Interviewer: What is the target?

Designer: It is the nodulation protein NolA from Actinomycetes, possibly just one domain of it.

Interviewer: Here is the target sequence: MEQPEEPRWSIGELASATGVTVRALHHYDSIGLLHASGRTAAGHRRYTEPDLRRLYSIRTLRSLGVPLAEIAPVLDQAD

And here is the starting antibody Fv: VH: QVQLQESGPGLVAPSQSLSITCTVSGFSLTSYIVNWVRQPPGKGLEWLGMILSSGSTNYNSALKSRLSISKDNSKSQVFLKMNSLHTDDTARYYCARLRLGNPAYWGQGTTVTVSS VL: DIVLTQSPASLSASVGETVTITCRASGNIDGYLAWYQQKQGKSPQLLVYYASFLFDGVPSRFSGSGSGTQYSLKINSLQPDDFGSYYCQHHSSEFTFGGGTKLEIK

Structure prediction before any mutation:
């Protein structure tokens, strides 16, 4: 489908594509920094393009030395 | 709306110091990260550093010994200071707010010429 | 210490043409690459982040692609407003820009 894409990734697919470990993704979920926007009927996490954009921003800020505690407020502010 | 505006001295002599002020509106410096970037005439962009919402700073390692970034949250101002100026420091200086981890909202920039 | 090499350094094209600008990284950057447009006398504007995501408000005729060390910005159906300079950018502990590509309209 060639609309504004709504691709969905499993946690493993997202980890592989971004270089972020599954453990880190679980940690981000547990602290409220990044939640999967969807789940399968079996309860498995499914990530969307907005989730990927947020993860990219988290990793970018982390690589620049921004502490985790400062990331959520920066990402959650309105533009 | 998000706005940033740089104000600087225009002309500065070699060996002296440069001070530029970035005045922001439409967002709080307590919640956002601001970067400094410069561009020499006819050349590309060079990142200088950033100041985090907490006030912590990170600098371009090649320029770190000459740079200082600070801010005043209550005045909505971010400051760039660069010491020991050379003619090669002639450039347009920009401040920019991060969005999605990248400098996305830029001021108009202010030109600084380092010359006798 | 990643070095970004853009090519070509400049190009000319006509309105309505499609152009592609490339950015090569000196080592694998895992898609952590952004593209900026800078019109003469203006500040840079973010077009693309994470290699292929369009920034808000950027027309869909712009597209980014690539992986590893090779990245491209494609501009379909050039408009008069598209001429200017284009920069790729990578980040690690610091932000690094490519040398730029100047796009001139014939």
């Amino acid at each position: 489908m060639e609309q504004p894409e709504e691709p969905r990734w499993s946690i493993g697919e997202l980890a592989s594509a971004t270089g972020v470990t599954v453990r880190a993704l679980h940690h981000y979920d547990s602290i409220g920094l990044l939640h999967a926007s969807g789940r399968t009927a079996a309860g498995h996490r499914r990530y969307t393009e907005p989730d990927l954009r947020r993860l990219y921003s988290i990793r970018t800020l982390r690589s620049l030395g921004v502490p985790l505690a400062e990331i959520a407020p920066v990402l959650d502010q309105a533009d | 709306q998000v706005q940033l505006q740089e104000s600087g001295p225009g002309l500065v002599a070699p060996s002296q110091s440069l001070s530029i002020t970035c005045t922001v509106s439409g967002f709080s410096l307590t919640s956002y990260i601001v970067n400094w970037v410069r561009q020499p005439p006819g050349k590309g962009l060079e990142w200088l550093g950033m100041i985090l919402s907490s006030g912590s700073t990170n600098y371009n390692s090649a320029l770190k010994s000459r740079l200082s970034i600070s801010k005043d949250n209550s005045k909505s101002q971010v400051f760039l200071k660069m010491n020991s100026l050379h003619t090669d420091d002639t450039a347009r200086y920009y401040c920019a707010r991060l969005r999605l981890g990248n400098p996305a909202y830029w001021g108009q920039g202010t030109t600084v010429t380092v010359s006798s | 210490d990643i070095v970004l090499t853009q090519s070509p350094a400049s190009l000319s094209a006509s309105v309505g043409e499609t152009v592609t600008i490339t950015c090569r990284a000196s080592g694998n950057i895992d898609g952590y690459l952004a593209w900026y447009q800078q019109k003469q006398g203006k500040s840079p504007q973010l077009l693309v982040y994470y290699a292929s995501f369009l920034f808000d408000g950027v027309p869909s005729r712009f597209s980014g692609s690539g992986s590893g060390t090779q990245y491209s910005l494609k501009i379909n159906s050039l408009q008069p407003d598209d001429f200017g300079s284009y920069y790729c950018q990578h980040h690690s502990s610091e932000f690094t820009f490519g040398g730029g590509t100047k796009l001139e309209i014939k």

Where is the site?

Designer: It covers the target's helical stretch from Glu49 to Leu64, nearby Thr18, and the residues running on to Asp79. Numbering is sequential along each chain, rather than an antibody scheme, and residues without a VH or VL label are the target's. All structures and binding effects here are computed and would need experimental confirmation.

Interviewer: How does VH N102E with VL S93A stack up against the start?

Designer: Roughly level in predicted binding, so the start stays. VH Glu102 keeps the asparagine's hydrogen bond to Tyr56 and adds packing, but VL His91 loses its bond to Thr60. VL position 93 only grazes the target either way.

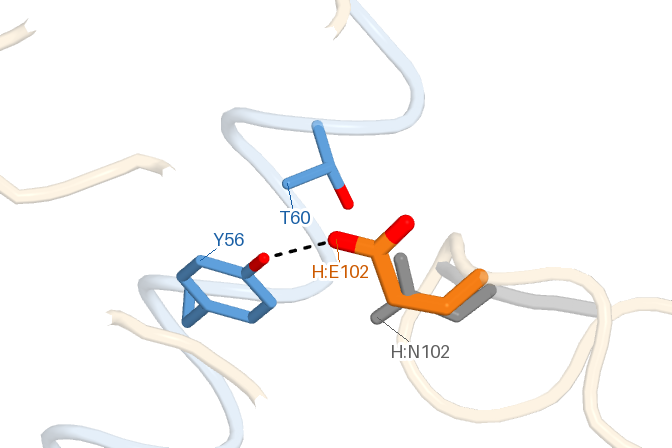
VH N102E near Tyr56 and Thr60, with the old side chain gray, the new one orange and target residues blue. Throughout, dashed lines are the polar contacts of just the one model drawn; only those that persist from model to model count as bonds in the text.

Interviewer: Is binding gained or reduced with VH R97Y/R99Y/Y105E and VL Y32F?

Designer: Reduced, the prediction says. No reliable pose emerges, so the new contacts are unknown. Both VH arginines formed salt bridges with Asp79, and removing them while putting glutamate nearby plausibly disfavors that acidic residue.

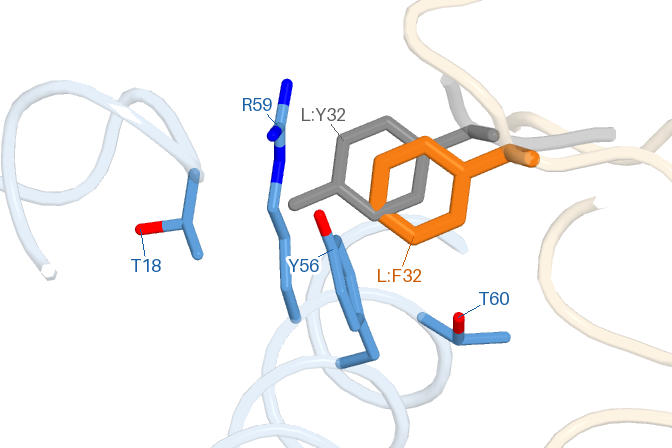
VL Y32F with Thr18, Tyr56, Arg59 and Thr60.

Interviewer: What follows from VH S31N/Y32N?

Designer: Improvement, as modelled, making this the best design so far. These CDR-H1 positions trade packing on Gln77 and a bond to Ala78 for hydrogen bonds to Gln77. VH Arg99 also gains bonds to the backbone of Val74, Leu75 and Gln77. Polar partners may suit this tail, though neither substitution is isolated.

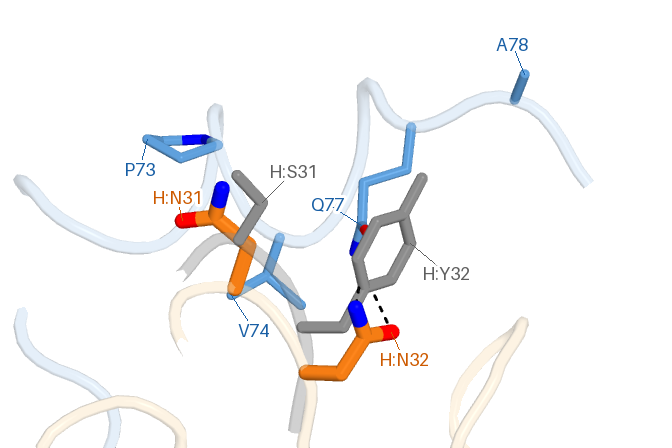
VH S31N/Y32N beside Pro73, Val74, Gln77 and Ala78.

Interviewer: Would VH N31Y with VL D30Y/Y32F/Y50K hurt the grip?

Designer: Yes, predicted binding weakens greatly. VL Lys50 loses the tyrosine's hydrogen bonds to Ser57, VL Phe32 cannot bond to Thr18, and VH Tyr31 packs on Gln77 instead of bonding. The VH Arg97 salt bridge also goes. New packing by VL Tyr30 on Thr18 and Gly19 apparently cannot compensate.

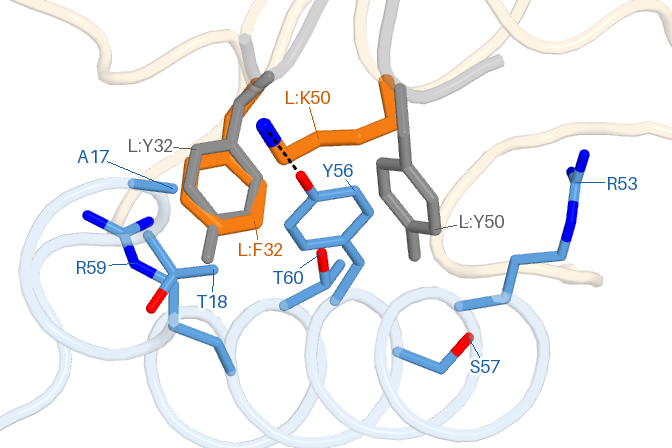
VL Y32F/Y50K around Thr18, Tyr56, Ser57 and Arg59.

Interviewer: Is VH S53V with VL F53N a gain, a loss or neutral?

Designer: A predicted loss. In CDR-L2, VL Phe53 lay against Glu49, Leu52 and Arg53, whereas the smaller, polar asparagine only brushes Arg53. That lost surface is a likely cause, since VH position 53 makes little contact either way.

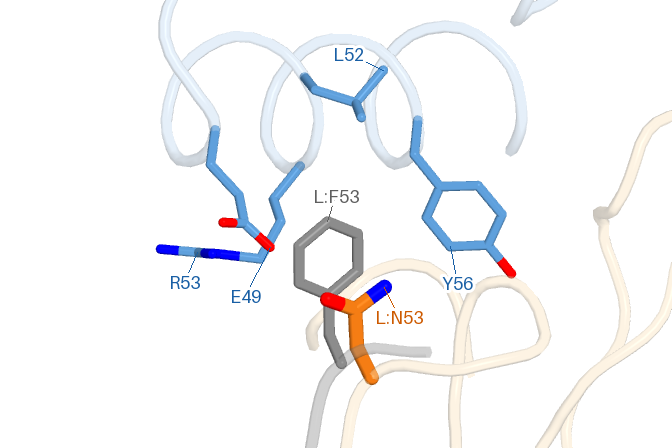
VL F53N facing Glu49, Leu52, Arg53 and Tyr56.

Interviewer: How does VH L98I with VL Y32F compare with the best design so far?

Designer: Behind it in computed binding. VL Phe32 still rests on Tyr56 and Arg59, but without the hydroxyl it loses Thr18. VH position 98 gives up its faint contact with Leu61 and Leu64. Either could matter.

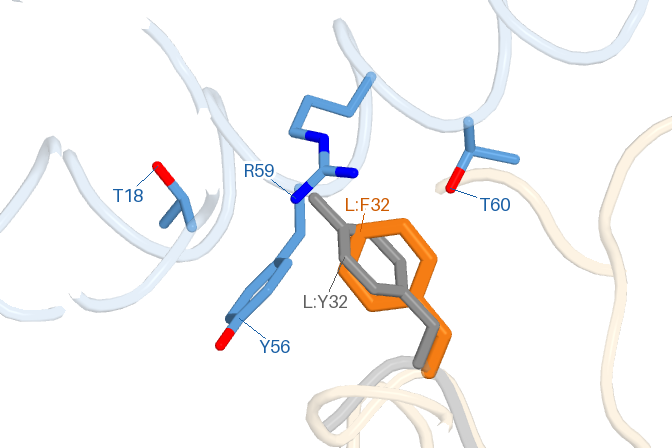
VL Y32F near Thr18, Tyr56 and Arg59.

Interviewer: Does VH R97K with VL Y32R raise or lower binding?

Designer: It lowers predicted binding. VH Lys97 preserves the salt bridge to Asp79. VL Arg32, however, gives up the ring's packing and the Thr18 bond, and puts positive charge beside Arg59, where repulsion is likely.

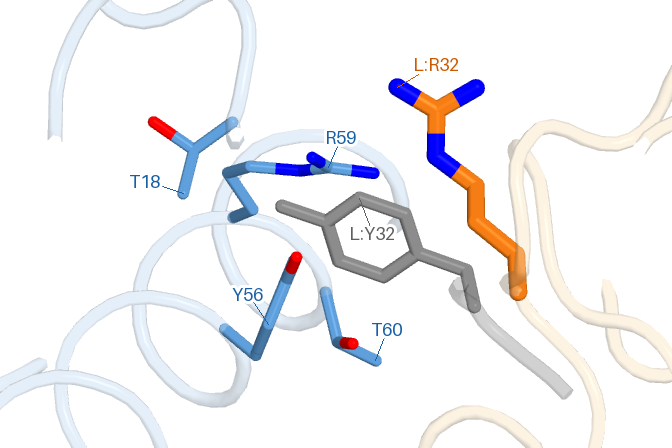
VL Y32R beside Thr18, Tyr56 and Arg59.

Interviewer: What verdict describes the effect of VH G101A with VL S93R?

Designer: None, as predicted, so the pair is set aside. In CDR-H3, the added methyl of VH Ala101 nestles against Ser57, Thr60 and Leu61, where glycine made little contact. VL Arg93 stays peripheral, and hydrogen bonds lost elsewhere may offset the packing.

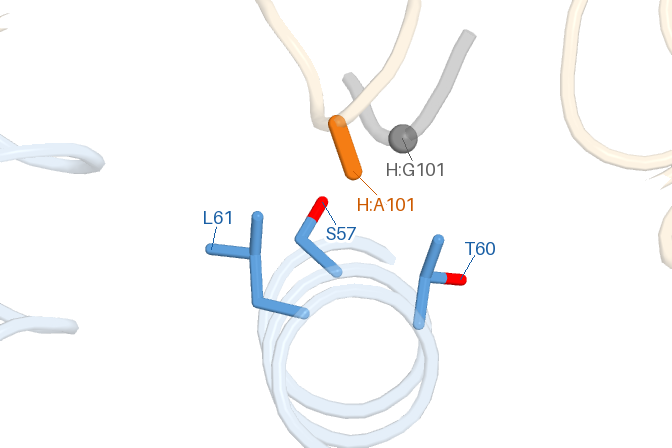
VH G101A against Ser57, Thr60 and Leu61.

Interviewer: Would VH G101A with VL Y32F/H91S/S93R weaken the hold?

Designer: No, it is predicted to improve it, and this becomes the best design so far. VH Ala101 packs as just described. VL Ser91 gives up the histidine's bond to Thr60 and VL Phe32 loses Thr18, while VL Ser92 gains a backbone bond with Leu64. VL Y32F/H91S is all that separates this from the previous variant. Perhaps the smaller serine lets CDR-L3 settle, but that pair's individual effects are unresolved.

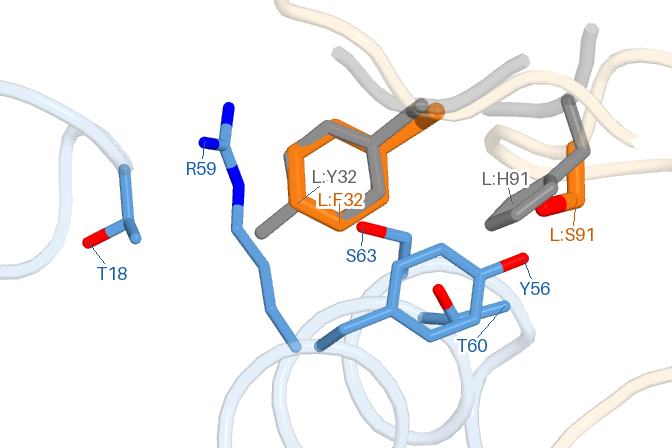
VL Y32F/H91S near Thr18, Tyr56, Arg59 and Thr60.

Interviewer: How would you label VH R99S with VL F32Y?

Designer: A predicted gain, and both are carried forward. The restored VL Tyr32 again bonds to the Thr18 backbone. VH Ser99 replaces the arginine's salt bridge and backbone bonds with a hydrogen bond to Asp79, while neighboring VH Leu100 gains a backbone bond to Ser57. The substitutions share the credit, but arginine seems dispensable here.

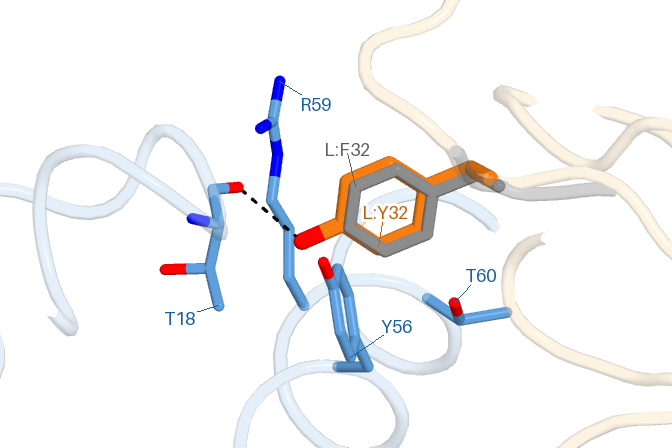
VL F32Y with Thr18, Tyr56 and Arg59.

Interviewer: Where does VH S53V with VL F53L/S92Y/E94Q stand against the best design so far?

Designer: Behind it, in predicted binding. VL Leu53 keeps Arg53 and Tyr56 but no longer reaches Glu49 or Leu52. Bulky VL Tyr92 loses the backbone bond with Leu64, suggesting a shifted loop. The other substituted positions remain marginal.

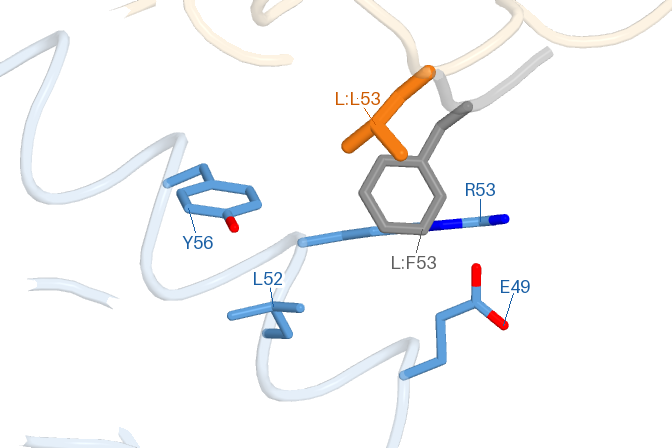
VL F53L facing Glu49, Leu52, Arg53 and Tyr56.

Interviewer: Is binding gained or reduced with VH I33L and VL Y50T?

Designer: Sharply reduced, by prediction. VH Leu33 meets Val74 as isoleucine did. VL Thr50 keeps Tyr56 but loses both packing and hydrogen bonding with Ser57, probably because it is too short. The VH Leu100 bond to Ser57 and the VL Tyr32 bond to Thr18 also disappear.

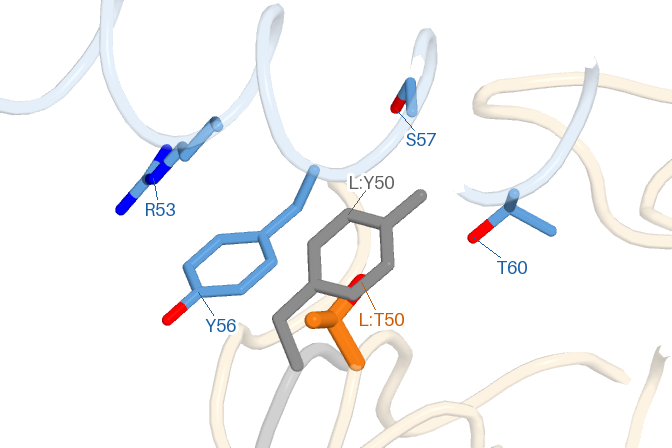
VL Y50T beside Tyr56 and Ser57.

Interviewer: Can you sum up VH A101S with VL S92A?

Designer: Decline, in modelled binding. Both positions keep their contacts, so those alone do not explain it. A hydroxyl may sit poorly against Leu61, and elsewhere VH Leu100 loses its Ser57 bond.

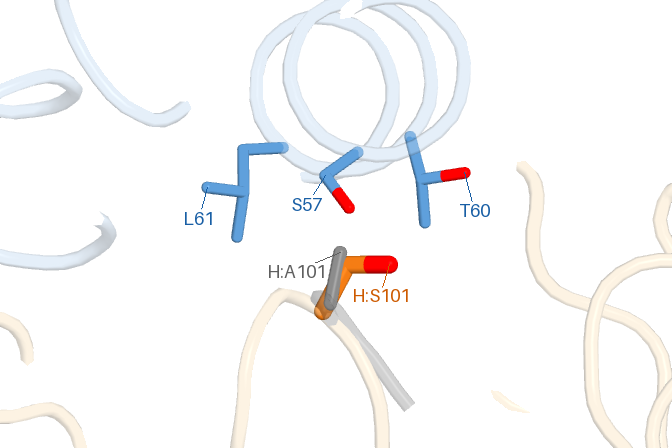
VH A101S against Ser57, Thr60 and Leu61.

Interviewer: Would VH Y105L with VL Y49F hurt the grip?

Designer: No, binding is expected to hold about steady, and neither is kept. VH Leu105 leaves Asp79, while framework VL Phe49 still packs on Arg53 without the hydrogen bond. Those tyrosine bonds appear to add little.

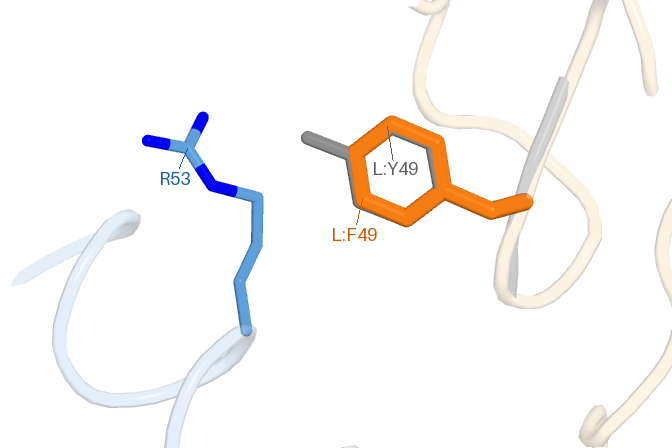
VL Y49F beside Arg53.

Interviewer: And VL S92I/R93Q: gain, loss or neutral?

Designer: A predicted loss. VL Gln93 gains a backbone bond to Ser63, but branched VL Ile92 loses the one with Leu64, as tyrosine did. VL Tyr32 also loses Thr18, so bulk here may disturb the surrounding fit.

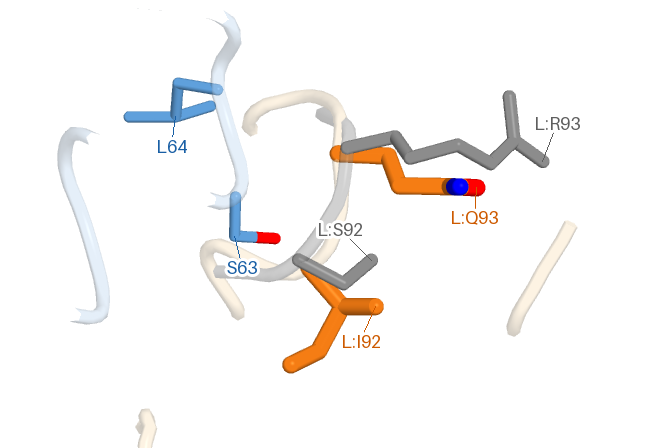
VL S92I/R93Q near Ser63 and Leu64.

Interviewer: Which design comes out best overall?

Designer: The one carrying VH S31N/Y32N/R99S/G101A and VL H91S/S93R. It has a confidently modelled interface and is predicted to bind far better than the start.

Its sequence is: VH: QVQLQESGPGLVAPSQSLSITCTVSGFSLTNNIVNWVRQPPGKGLEWLGMILSSGSTNYNSALKSRLSISKDNSKSQVFLKMNSLHTDDTARYYCARLSLANPAYWGQGTTVTVSS VL: DIVLTQSPASLSASVGETVTITCRASGNIDGYLAWYQQKQGKSPQLLVYYASFLFDGVPSRFSGSGSGTQYSLKINSLQPDDFGSYYCQHSSREFTFGGGTKLEIK

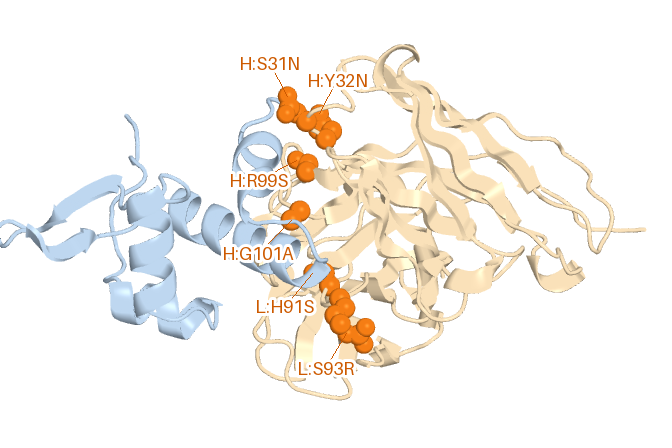
The final complex, with the target pale blue, the binder pale orange and side chains that differ from the start as orange spheres.

Interviewer: What does this target want from a binder?

Designer: The predictions favor aromatic rings around Tyr56: VL Tyr32 reaching Thr18, VL Tyr50 bonding to Ser57, and VL Phe53 covering Glu49, Leu52 and Arg53. They favor small residues at VH 101 and VL 91 and 92, although most evidence comes from combined substitutions.

Toward the tail, the favored design has asparagines at VH 31 and 32, and meets Asp79 with positive VH Arg97 and polar VH Ser99. Hydrophobic VH Ile33, VH Met50, VH Leu52 and VL Phe95 cover Val74, Leu64 and Val66, though their contribution is not isolated.

The predictions argue against positive charge beside Arg59, stripping the positive charge around Asp79, replacing the rings at VL 50 or 53, and adding bulk at VL 92.